# A nanobody against the gamma subunit of a bacterial 2-oxoacid:ferredoxin oxidoreductase

## The starting design and how it sits

The starting design is a 122-residue nanobody (VHH) that meets the gamma subunit with CDR2 and CDR3. All structures and binding outcomes here come from computation, not from experiment.

Target sequence: MARVEIRFAGFGGQGLLLAGIMLGNAASIRAGKNAAQTQSYGTEARGGASQCNVVIDDEPITYVGVARPDVFVCMSQEAYDKLIGDLKEGGMVFYDTGLVKIKEIPAAKQIPIPATKTALDALDRKIVANMVILGSVIEGTRVLDADTVRSSIKDNVPEGTEDLNLKAFDEGRRLYREVANRL

Starting nanobody: QVQLVESGGGLVQPGGSLRLSCAASGFSIRTNALGWYRQAPGKQRELVARFLSERKKIYADSVKGRFTISGDNAKNTVYLQMNSLKPEDTAVYYCNAIVIERGGVILYRNYWGQGTQVTVSS

Residues are numbered sequentially along each chain, without an antibody numbering scheme.

CDR3 runs alongside a target strand, with binder I106 and Y108 hydrogen-bonding backbone to backbone with target Q37 and A35. Between them, binder L107 rests on target A36, while V105 touches target T38 and V64. Binder N110 reaches the target's G32–N34 stretch.

Next to the strand is a helix. Binder I98 and Y108 cover its S28 and I29, and CDR2 adds R50 and L52 against target I29 and I58 against target R30. Binder K56 forms a salt bridge with target D155.

Each round makes substitutions in the running best, initially this design, and is compared with it.

## The target helix and the base of CDR3

Round 1 combines I58→D, I98→L and Y108→D, and is predicted to impair binding. The model gives no reliable placement of the nanobody, so the new contacts are unknown. All three original side chains lie against the target helix, and two become charged. Lost nonpolar cover is a plausible cause, but the substitutions cannot be judged separately.

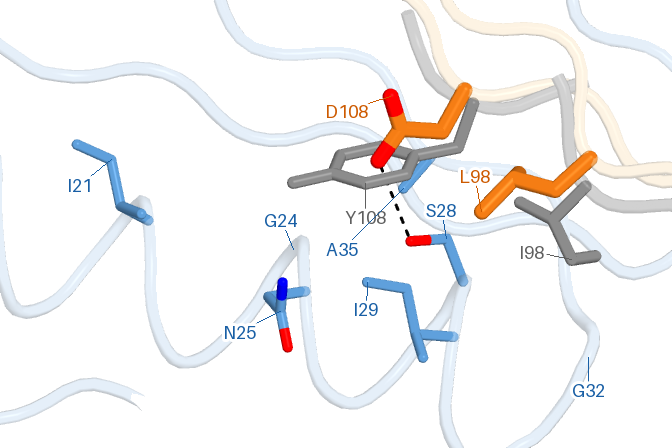
Y108→D and I98→L near target G24, S28, I29 and A35, with old side chains in gray, new ones in orange and target residues in blue. These views use one predicted model apiece and draw its polar contacts as dashes; the text goes by what most predictions agree on, which may be fewer bonds.

In round 2, N110→A raises predicted affinity by a large margin and becomes the running best. The asparagine hydrogen-bonds to the backbone of target G32 and K33. Alanine gives up those bonds, keeps the backbone bond to target N34 and fits against K33 and N34. Target G32 now meets binder I98 and forms a hydrogen bond with binder framework residue Y37, which also touches target A31. A smaller side chain probably lets this loop settle closer, outweighing some lost packing at target D155 and Q37.

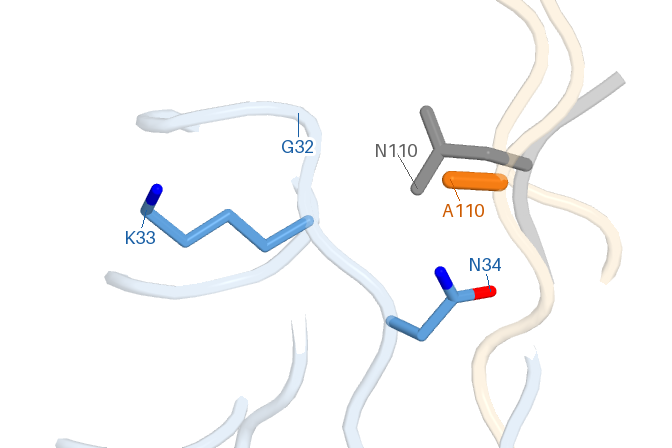
N110→A beside target G32, K33 and N34.

Y108→F, in round 3, is expected to help and is carried forward. Phenylalanine keeps the contacts with target S28 and A35, including the backbone pairing, and also reaches Q37. The tyrosine hydroxyl has no evident partner, so removing it may spare the cost of burying a polar group. New hydrogen bonds link binder Y37, N96 and G104 to the backbone of target I29, G32 and Q39, respectively.

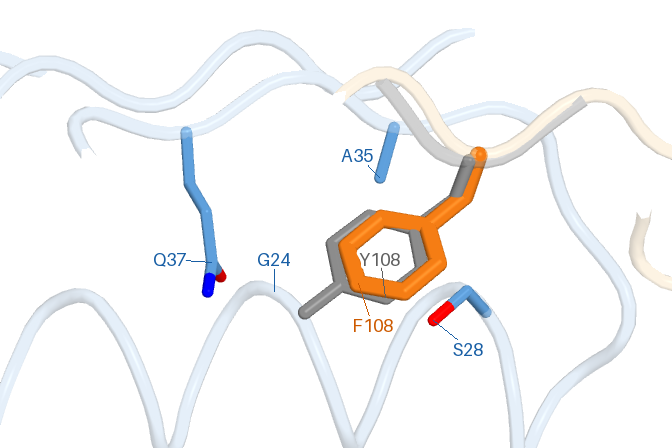
Y108→F among target G24, S28, A35 and Q37.

## The CDR3 strand and its tip

Round 4 brings I58→M, G104→I and I106→G, and scores far below the running best. Methionine still lies on target R30, but I104 loses the backbone bond to target Q39. G106 stays paired with target Q37, with no side chain left to cover Q37 and Q39. Glycine also tends to loosen a strand, which may contribute, though no single substitution is isolated.

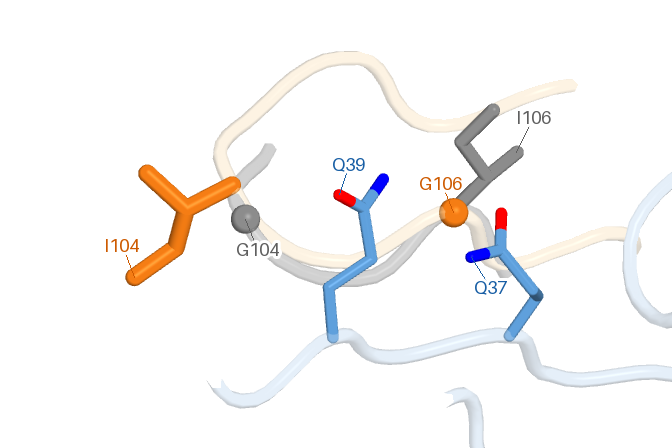
I106→G and G104→I by target Q37 and Q39.

With R109→Y in round 5, predicted affinity is much lower. The arginine only grazes target N34 and I61, and tyrosine only grazes N34, so local contacts explain little. Further along, binder G104 loses its bond to target Q39, and V105 leaves target A36 and Q37. The ring may disturb how the strand lies.

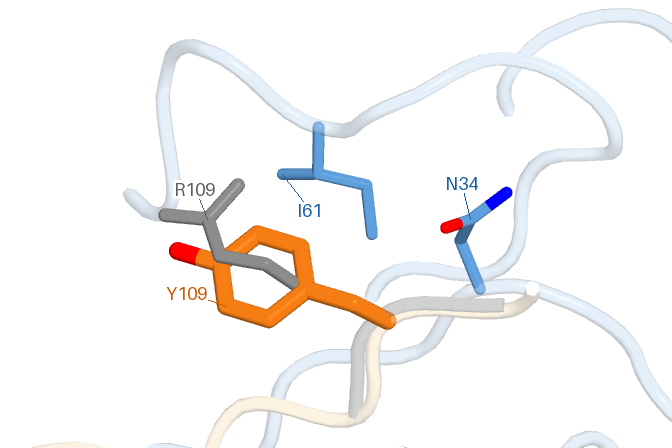
R109→Y near target N34 and I61.

Round 6 tests E101→Q, which leaves predicted binding essentially unchanged. Neither side chain has a lasting contact with the target, so the charge here seems to matter little. The running best keeps E101.

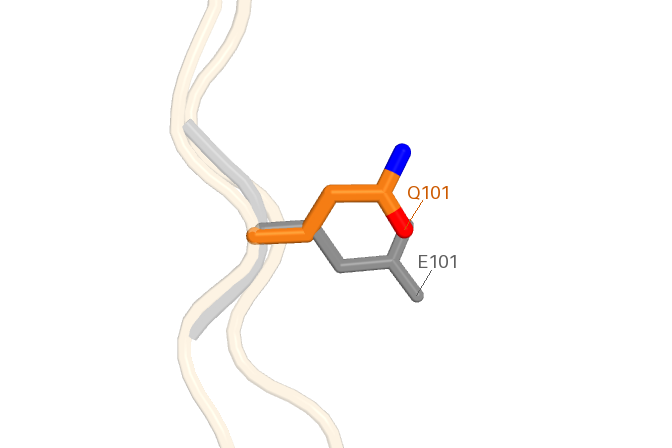
E101→Q, with no target residue close enough to be drawn.

The substitution in round 7, V105→D, is expected to hurt. Valine sits against target A36, Q37 and V64, whereas aspartate touches only T38. Binder L107 also comes off target V64, and G104 off Q39. A carboxylate is probably a poor match for the nonpolar surface of A36 and V64.

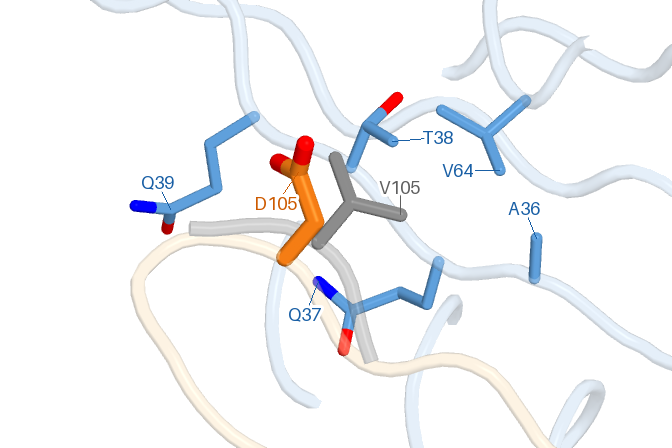
V105→D among target A36, Q37, T38 and V64.

## The helix face and the CDR3 turn

Round 8 makes I98→N, G103→I and I106→N, and is predicted to impair binding severely. No dependable pose emerges. Polar amides replace the isoleucines that cover target S28, I29 and G32 and target Q37 and Q39. The turn also loses a flexible glycine that only brushes target Q39. Any of these could contribute.

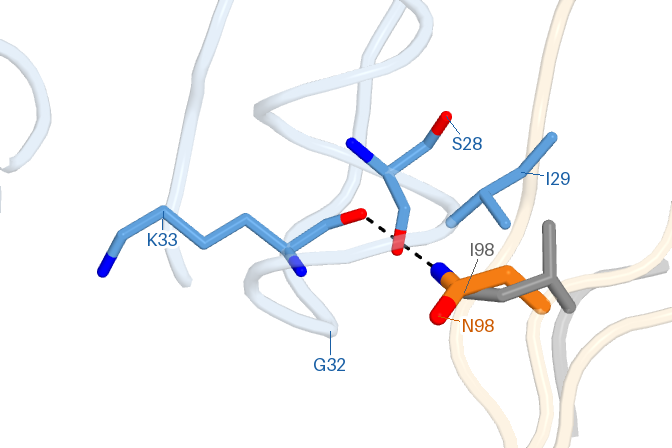
I98→N against target S28, I29, G32 and K33.

G104→H scores about level with the running best in round 9 and is not kept. Histidine skims target Q37, T38 and Q39 without making glycine's backbone bond to Q39. That bond alone therefore seems dispensable, and the position has room for a larger residue.

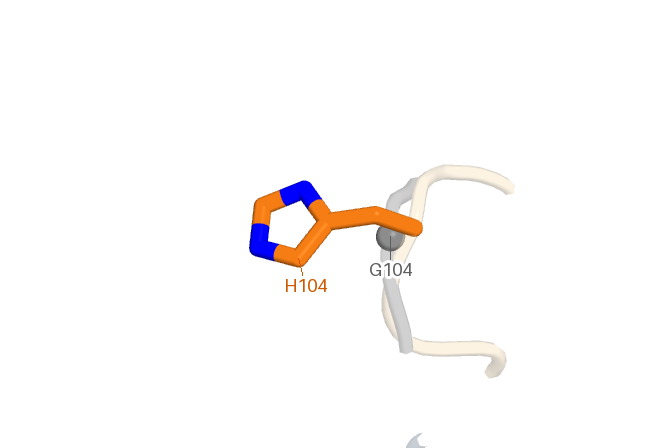
G104→H, shown without target residues because none is near enough.

In round 10, R109→T makes no real difference to predicted affinity, and arginine stays. Threonine, like tyrosine earlier, has only a glancing contact with target N34. The positive charge thus appears unnecessary, and the round 5 result more likely reflects tyrosine's bulk or shape.

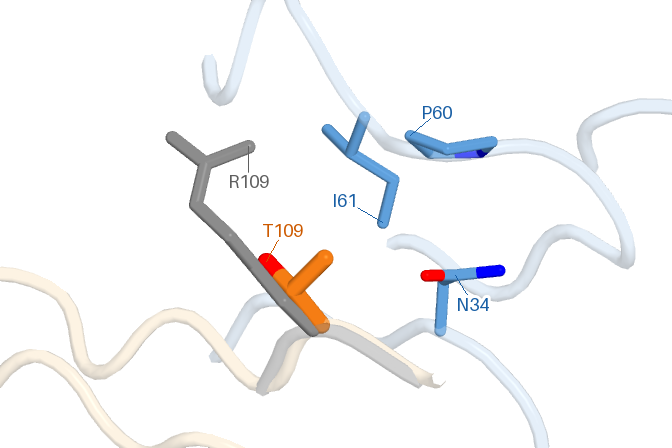
R109→T near target N34, P60 and I61.

Round 11 introduces I98→T alone, and predicted affinity drops sharply. Threonine hydrogen-bonds to the backbone of target S28 and still touches I29, but no longer packs against S28 or G32. Binder N96 also loses its bond to target G32. The new hydrogen bond apparently cannot replace isoleucine's nonpolar bulk at the end of the helix.

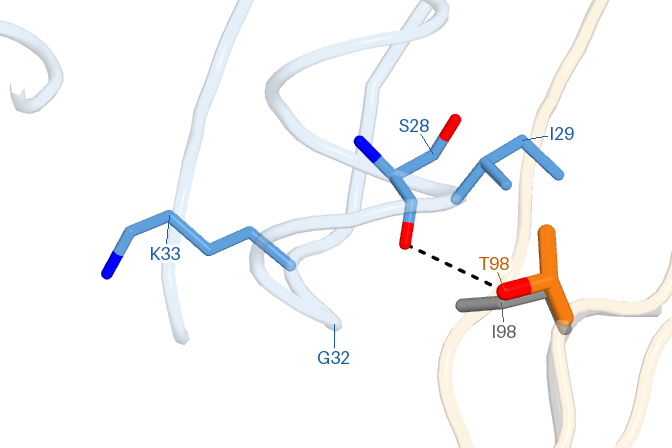
I98→T facing target S28, I29 and G32.

G104→A follows in round 12 and is expected neither to help nor to hurt. Alanine preserves the backbone bond to target Q39, and its methyl group adds no contact. Glycine remains, although its flexibility does not seem to be required.

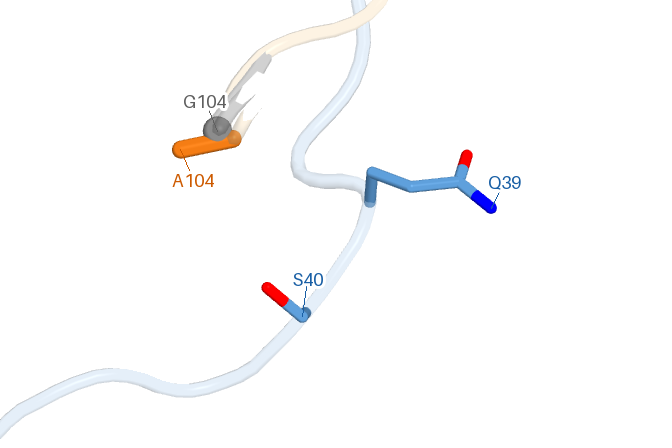
G104→A next to target Q39 and S40.

Round 13 combines N96→S, I98→V and G104→Y, and scores far below the running best. The model cannot place this variant with confidence. Shorter side chains replace N96, which bonds to target G32, and I98, which covers the helix, while a large ring enters beside target Q39. Shortening I98 is a reasonable suspect after round 11, but valine is not tested alone.

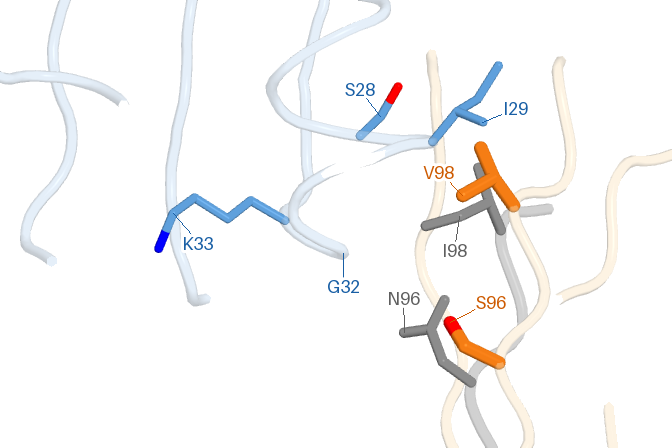
I98→V and N96→S near target S28, I29, G32 and K33.

## Along the target strand and beside V64

Together, G104→S, I106→T and A110→S are predicted to improve binding in round 14, and all three enter the running best. S104 keeps the backbone bond to target Q39. T106 stays paired with target Q37 and adds a hydrogen bond to Q39, while retaining a branched shape that suits a strand. S110 keeps alanine's contacts and bonds to the backbone of target G32, as binder N96 loses its own bond there. Small hydroxyl side chains plausibly suit these polar sites, but the credit cannot be divided among them.

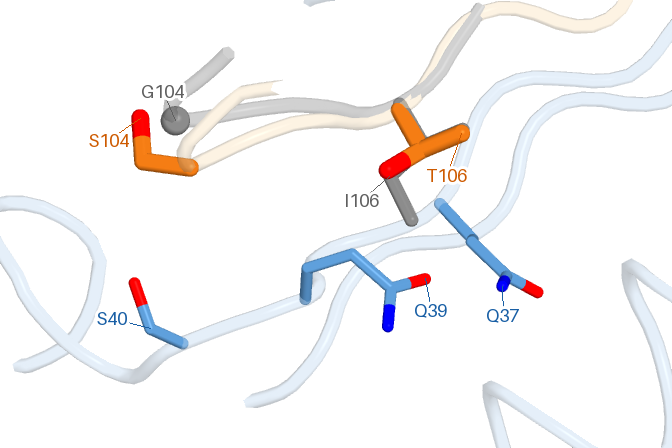
I106→T and G104→S along target Q37, Q39 and S40.

In round 15, S104→D scores about the same as the running best, so serine stays. Aspartate holds the backbone bond to target Q39 and adds both backbone and side-chain bonding with S40. These bonds may be too exposed to water to offer a net gain.

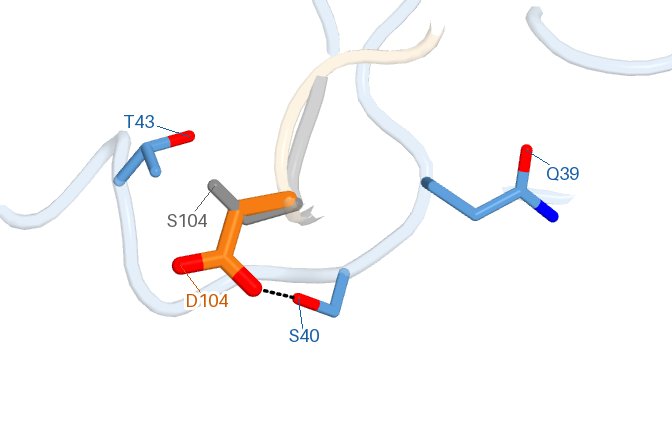
S104→D beside target Q39, S40 and T43.

Round 16 makes I98→T, T106→Q and F108→S, and predicted affinity is far lower. T98 hardly reaches target S28 and I29. Q106 and S108 keep their backbone pairing, but the side-chain bond to target Q39 and the ring's packing on target S28, A35 and Q37 are gone. Backbone pairing seems insufficient by itself. I98→T already carries a large predicted penalty alone, so the share of the other two is uncertain.

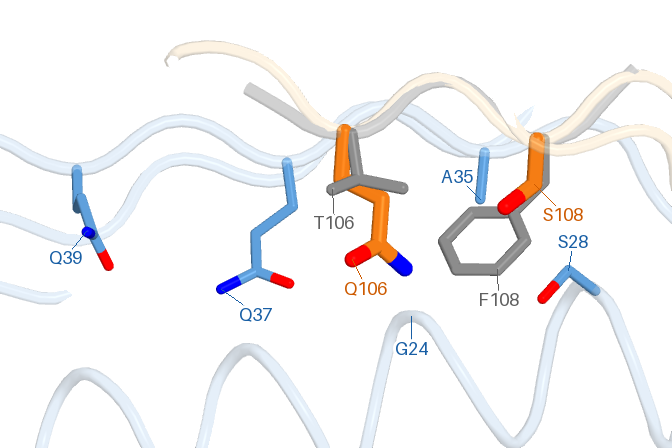
F108→S and T106→Q near target S28, A35, Q37 and Q39.

L107→Y, in round 17, is predicted to impair binding. Leucine lies on target I61 and V64, while tyrosine keeps V64 but trades I61 for A36. Binder R109 gains a bond to the backbone of target I61, yet S104 and T106 both lose their hold on target Q39. The larger ring probably pushes that end of the strand out of position.

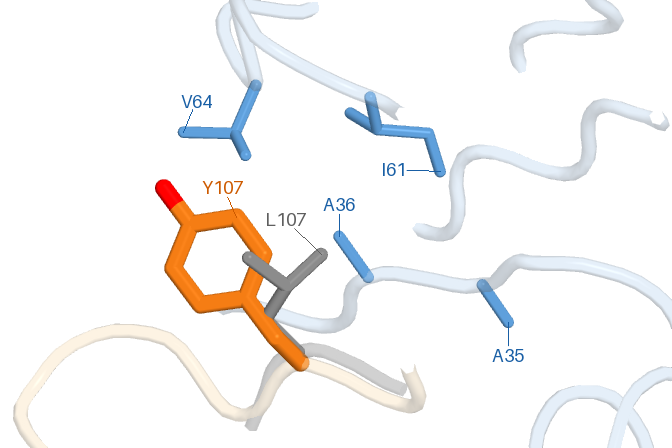
L107→Y among target A35, A36, I61 and V64.

## The whole complex

The best design overall comes from round 14. It carries G104→S, I106→T, Y108→F and N110→S, the last by way of alanine. It scores far above the starting design, and its interface is predicted with confidence.

Final nanobody: QVQLVESGGGLVQPGGSLRLSCAASGFSIRTNALGWYRQAPGKQRELVARFLSERKKIYADSVKGRFTISGDNAKNTVYLQMNSLKPEDTAVYYCNAIVIERGSVTLFRSYWGQGTQVTVSS

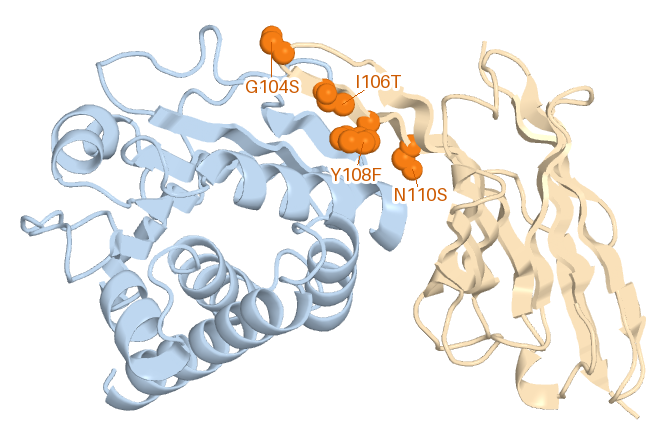
The whole final complex, with the target in pale blue, the binder in pale orange and side chains that differ from the start as orange spheres.

## What this target wants from a binder

The predictions favor a CDR3 strand that pairs with target A35, Q37 and Q39, backed by nonpolar cover on the neighboring helix. That cover comes from isoleucine at binder position 98, over target S28, I29 and G32, and from position 108, where phenylalanine scores above tyrosine. Binder R50, L52 and I58 complete the helix contact, and framework Y37 and W112 meet target G32, though none of these is varied alone.

On the strand's other face, the predictions favor aliphatic residues, with binder V105 and L107 against target V64 and I61. Position 110 does best with a small side chain, alanine or serine. Threonine at 106 offers a hydrogen bond to target Q39, although its benefit is seen only in combination. Position 104 accepts varied side chains, and the charges at 101 and 109 appear dispensable.

The substitutions to avoid, according to the models, are a smaller polar residue at 98, aspartate at 105 and tyrosine at 107 or 109. An added hydrogen bond is not expected to help when it comes at the cost of packing on the helix.